The target was the protein annotated as Pathogenicity locus, from Methanosarcinaceae, or possibly one domain of it.

Target sequence: MSGSKKEETLKELMQMPGFGKKSAEQLWDLGIRSISELKERDPELMYLELIDLRGRHIDRCVLYGFREAVYYASHKNPEPDLLKWWNWSDKNMEKKKNEKK

Starting binder sequence: SFLREFRDFFRDLEDDEEDEKKRKLREYYESLPDEDKKEVVEIAGRVLSQSGFFDPAMFEEWYRELPEEAIEELLDSLLSHEEEVFEVIDELLQ

All structures and binding outcomes described here were computed, with no experimental measurement behind them.

## Mutant 1: Leu66

The first replacement was leucine 66 to methionine, in a binder loop resting against the target's Trp86. The predictions counted it a gain for binding, and the mutant became the template, the best design so far and the basis for further replacements. Met66 reached both Trp85 and Trp86 of the target, suggesting that a longer, flexible side chain fitted the two rings better.

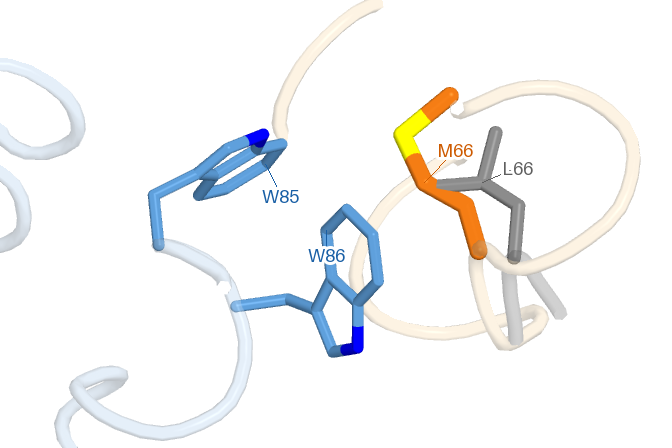
Leucine 66 to methionine beside Trp85 and Trp86, with the old side chain in gray, the new one in orange and target residues in blue. Throughout, dashed lines are the polar contacts of just the one model drawn; a bond that most other predictions lack is treated as absent in the text.

## Mutant 2: Phe53

Phenylalanine 53 to tyrosine altered a loop residue that touched the target's Cys61, Val62 and Trp85. This binder was predicted to engage the target less tightly than the template. Tyr53 retained only Val62, probably because the added hydroxyl was poorly accommodated in this nonpolar site.

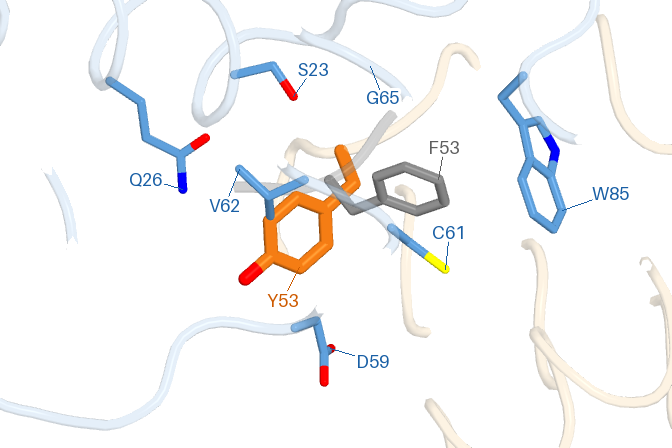
Phenylalanine 53 to tyrosine, with the target's Cys61, Val62 and Trp85.

## Mutant 3: Glu69

Glutamate 69 to glutamine changed a helix 5 residue that only grazed the target's Lys91 in the template. Modelling suggested much poorer binding. The mutant could not be placed reliably on the target. Since the two side chains are similar in size, the lost negative charge was the likeliest cause.

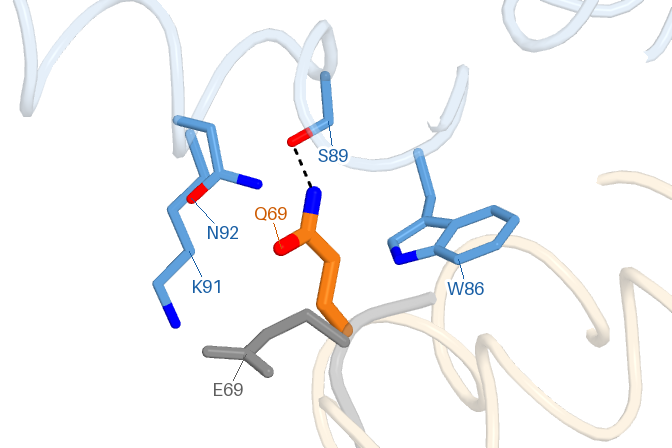
Glutamate 69 to glutamine, near the target's Lys91 and Asn92.

## Mutant 4: Glu65

Glutamate 65 to lysine reversed the charge of a helix 4 residue that formed a salt bridge with the target's Lys84 and touched its Trp86. The computed result was a large loss in affinity. Lys65 sat close to Lys84, presumably turning attraction into repulsion, and the binder's Phe54 also lost contacts.

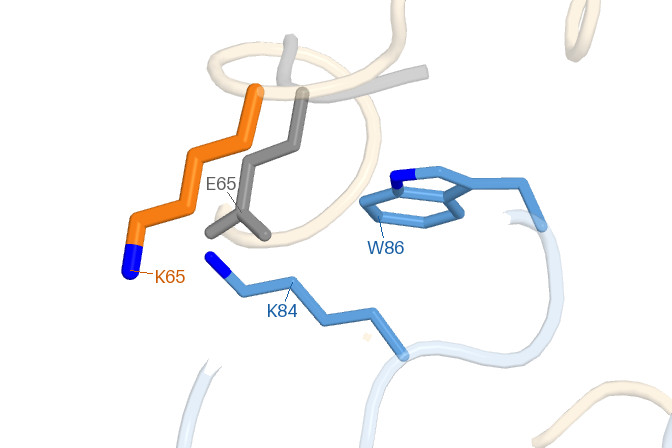
Glutamate 65 to lysine, with the target's Lys84 and Trp86.

## Mutant 5: Glu73

Glutamate 73 to arginine affected a helix 5 residue lying against the target's Tyr64 and Trp85. The predicted verdict for binding was severe impairment. No dependable arrangement of the complex emerged, so the positive charge, the greater length or both may have been responsible.

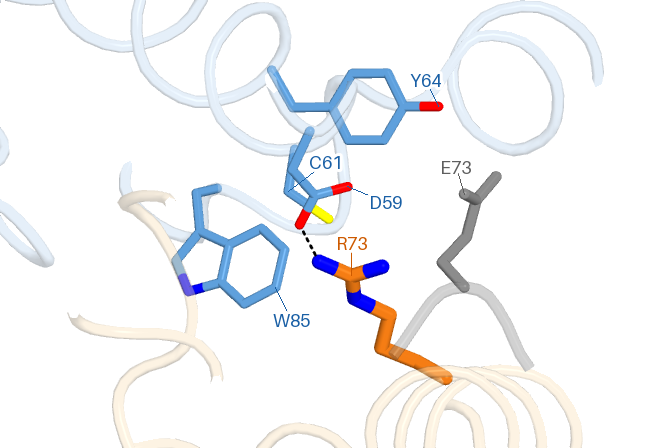
Glutamate 73 to arginine, near the target's Tyr64 and Trp85.

## Mutant 6: Pro67

Proline 67 to serine replaced a loop residue that leaned on the target's Trp86. Incorporating it was predicted to reduce affinity sharply, and the binder's position became uncertain. Proline both restrains the backbone and presents a nonpolar ring to aromatic partners, and serine probably supplied neither function.

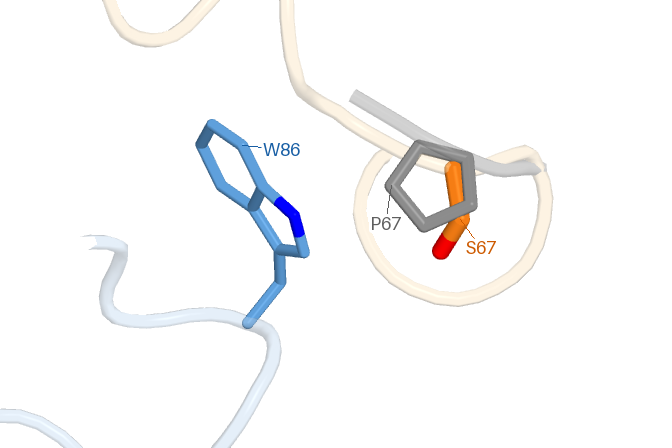
Proline 67 to serine beside the target's Trp86, with the mutant superposed on the template's pose.

## Mutant 7: Ser51

Serine 51 to glutamine lengthened a helix 3 residue whose backbone was hydrogen-bonded to the target's Gln26. The calculations favored this mutant for binding, and it became the template. Gln51 only brushed the target's Gln26, Arg56 and Val62. However, the binder's Gly52 now bonded to Gln26, while its Leu48 and Met58 reached the target's Cys61 and Gly18, respectively. The benefit may therefore have come from a resettling of the surrounding segment.

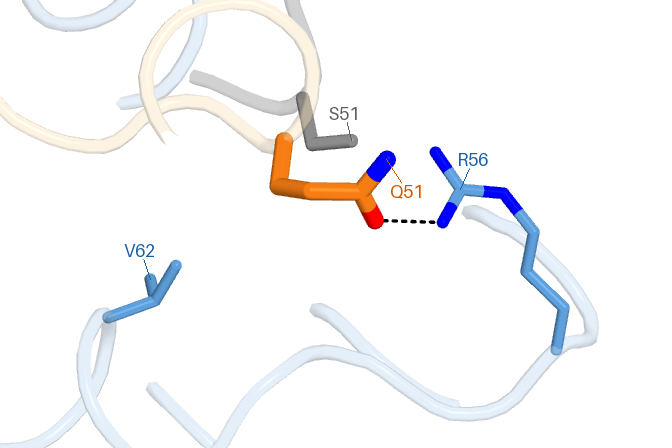
Serine 51 to glutamine, with the target's Arg56 and Val62.

## Mutant 8: Phe53

Phenylalanine 53 to glutamine removed the ring nestled among the target's Cys61, Val62 and Trp85. The resulting binder was expected to hold the target far less tightly than the template. Gln53 touched Cys61 and hydrogen-bonded to its backbone, but lost the other two partners. Together with the tyrosine mutant, this implied that the site preferred a wholly nonpolar side chain.

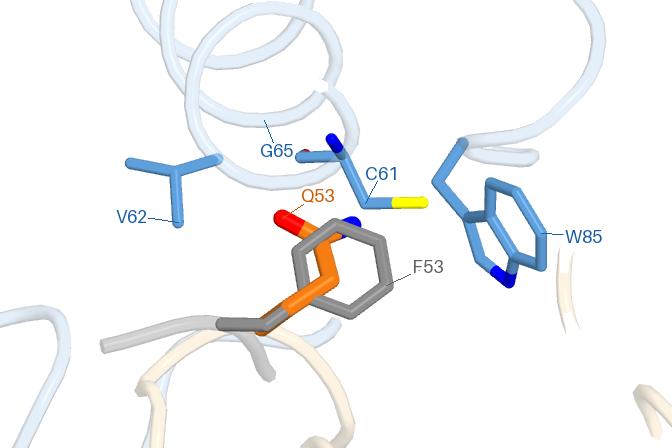
Phenylalanine 53 to glutamine, among the target's Cys61, Val62 and Trp85.

## Mutant 9: Phe54

Phenylalanine 54 to glycine deleted a loop side chain that contacted the target's Gly18, Phe19, Gly65 and Trp85. Modelling suggested essentially unchanged binding, and the template was retained. The backbones of Gly54 and neighboring Gly52 bonded to the target's Ser23, and the binder's Met58 reached Phe19. A more flexible loop may thus have compensated for the missing ring.

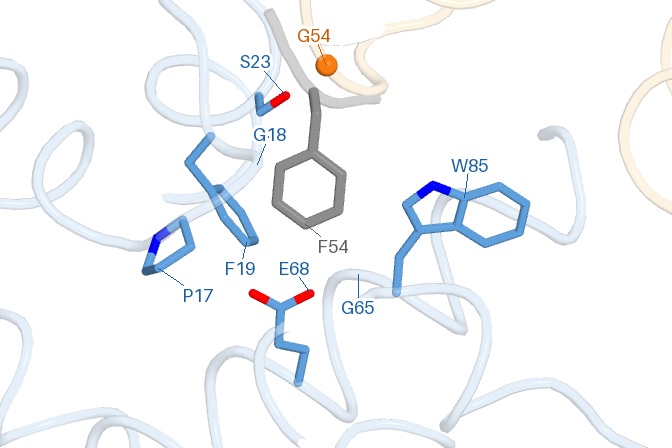
Phenylalanine 54 to glycine, with the target's Gly18, Phe19, Ser23 and Trp85.

## Mutant 10: Phe54

Phenylalanine 54 to leucine put a smaller aliphatic group in place of the same ring. The computed outcome was a loss in affinity. Leu54 kept the target's Gly18, Phe19 and Trp85 but missed its Gly65. Size alone could not explain this, since glycine was tolerated. Leucine perhaps weakened the packing without allowing the loop to rearrange.

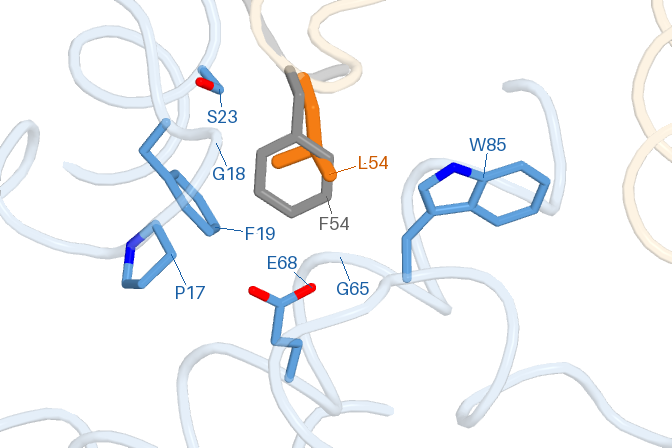
Phenylalanine 54 to leucine, with the target's Gly18, Phe19, Gly65 and Trp85.

## Mutant 11: His81

Histidine 81 to asparagine changed a loop residue that lay against the target's Asp59 and hydrogen-bonded to it. The predicted verdict for binding was improvement, and this mutant became the template. Asn81 preserved the bond with less bulk, possibly letting nearby residues settle closer. The binder's Gln51 gained bonds to the target's Gln26 and the Asp59 backbone, and Glu73 reached the target's Ser89, although Met66 lost Trp85.

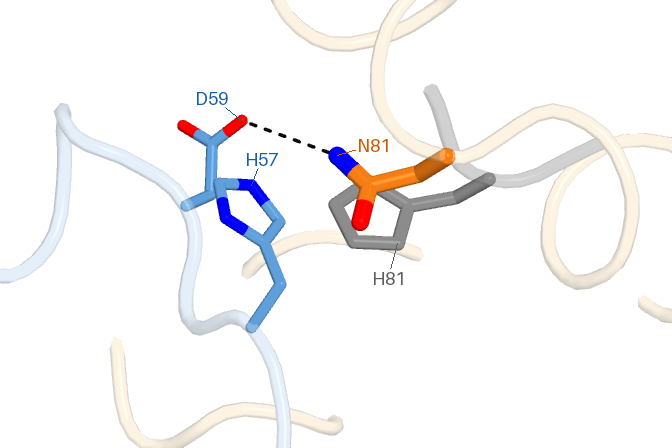
Histidine 81 to asparagine, beside the target's His57 and Asp59.

## Mutant 12: Glu84

Glutamate 84 to aspartate shortened a helix 6 residue that was salt-bridged to the target's Arg56. Incorporating it was predicted to leave affinity about the same, and it was not carried forward. Asp84 maintained the bridge, so either length of acidic side chain apparently sufficed.

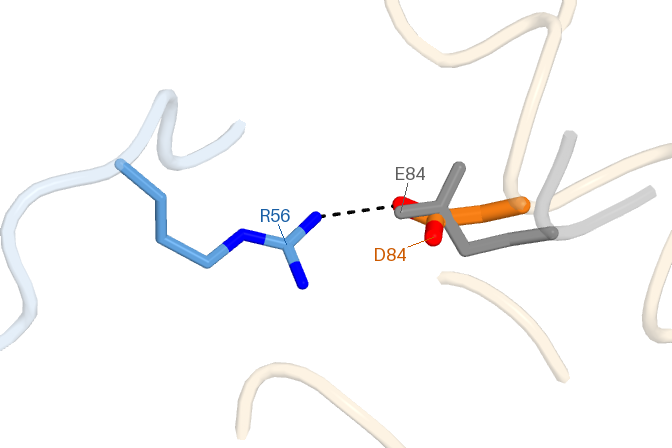
Glutamate 84 to aspartate, opposite the target's Arg56.

## Mutant 13: Leu48

Leucine 48 to tyrosine enlarged a helix 3 residue adjoining the target's Asp59 and Cys61. The predictions counted it a major setback for binding. Tyr48 touched Cys61 and Trp85, while the binder's Gln51 and Glu69 lost hydrogen bonds to the target's Asp59 and Asn92, respectively. The bulky ring probably shifted the binder out of register.

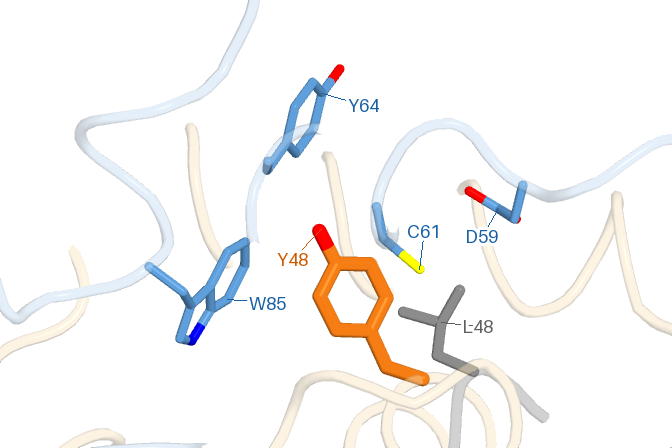
Leucine 48 to tyrosine, with the target's Asp59, Cys61 and Trp85.

## Mutant 14: Pro67

Proline 67 to glutamine again replaced the ring resting on the target's Trp86. This binder was modelled as engaging the target much less tightly than the template. Gln67 made no lasting contact, the binder's Met66 lost Trp86, and its Ala70 lost both target tryptophans. As with serine, the result suggested that proline held this turn in a shape complementary to the target.

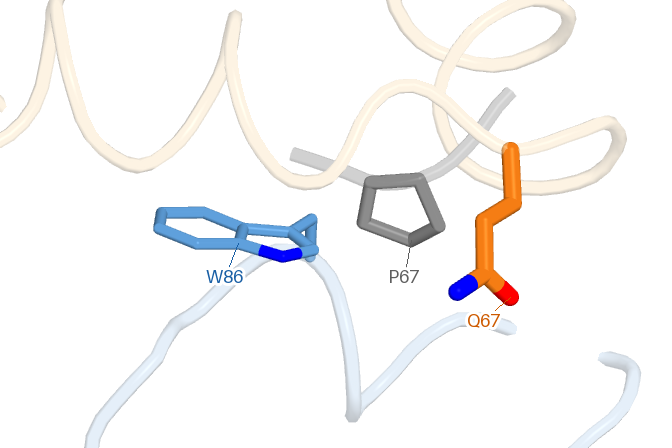
Proline 67 to glutamine, beside the target's Trp86.

## Mutant 15: Leu74

Leucine 74 to phenylalanine introduced a ring at a helix 5 position touching the target's Trp85. Modelling suggested poorer binding. Phe74 still met Trp85, but the neighboring Glu73 lost the target's Ser89. Mild crowding was plausible, although the contacts gave little explanation.

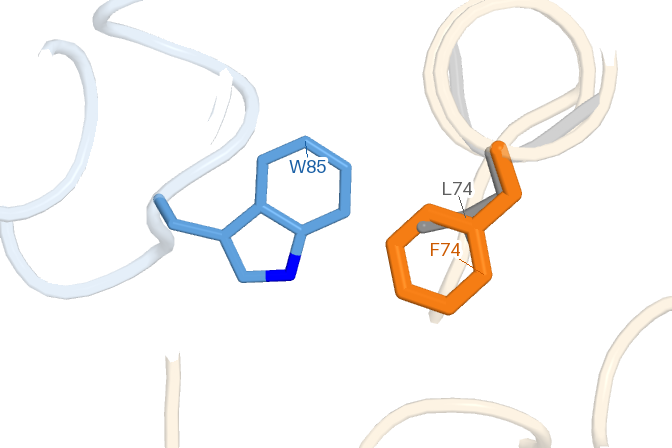
Leucine 74 to phenylalanine, against the target's Trp85.

## Mutant 16: Glu69

Glutamate 69 to asparagine altered a side chain that, in this template, hydrogen-bonded to the target's Asn92. The computed result was a steep drop in affinity. Asn69 scarcely reached Asn92. Because the longer glutamine had also fared badly, the shared cause was probably the loss of negative charge near the target's Lys91 and Lys95.

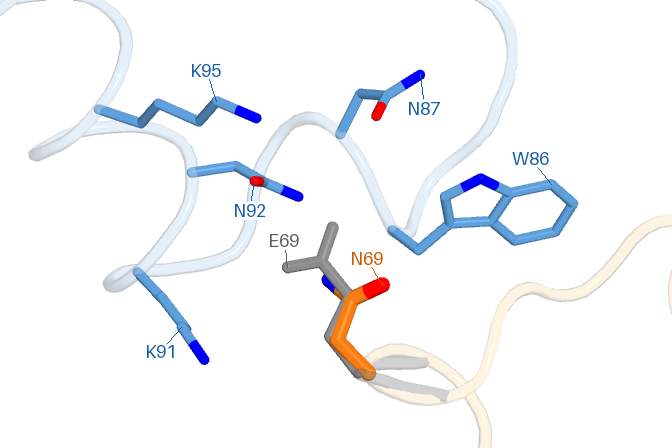
Glutamate 69 to asparagine, with the target's Lys91, Asn92 and Lys95.

## Mutant 17: Glu73

Glutamate 73 to aspartate shortened a residue that hydrogen-bonded to the target's Tyr64 and also touched its Trp85 and Ser89. The predicted verdict for binding was no real change, and the template stood. Asp73 kept only Trp85, so the Tyr64 bond appeared dispensable. Arginine's earlier penalty therefore more likely reflected charge or bulk than the loss of particular contacts.

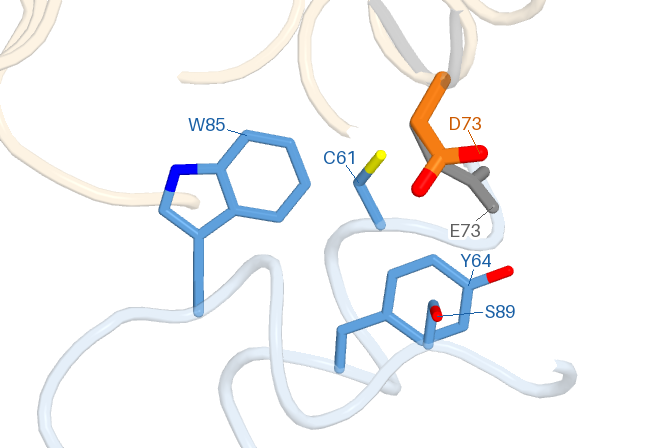
Glutamate 73 to aspartate, with the target's Tyr64, Trp85 and Ser89.

## The final design

The best design was mutant 11, which combined leucine 66 to methionine, serine 51 to glutamine and histidine 81 to asparagine. It was predicted to bind far better than the starting binder, through a confidently modelled interface.

Final sequence: SFLREFRDFFRDLEDDEEDEKKRKLREYYESLPDEDKKEVVEIAGRVLSQQGFFDPAMFEEWYREMPEEAIEELLDSLLSNEEEVFEVIDELLQ

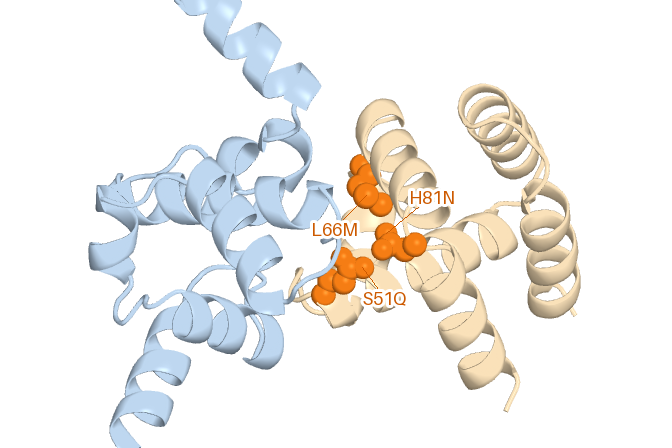
The final complex, with the target in pale blue, the binder in pale orange and the side chains that differ from the start as orange spheres.

The predictions favored a closely fitted nonpolar surface over the target's Cys61, Val62, Trp85 and Trp86. On the binder, this meant phenylalanine at 53, methionine at 66, proline at 67 and leucine at 48 and 74, alongside the untested Trp62 and Ala70. Position 54 accepted phenylalanine or glycine, whereas leucine was less suitable.

Around this core, the predictions favored glutamate at binder positions 65 and 69, facing the target's lysines, and either acidic residue at 73 and 84. Glutamine at 51 and asparagine at 81 suited the region around the target's Gln26 and Asp59. The changes to avoid were polar groups at 53, aromatic rings at 48 and 74, loss of the proline at 67, neutral amides at 69, and positive charge at 65 or 73.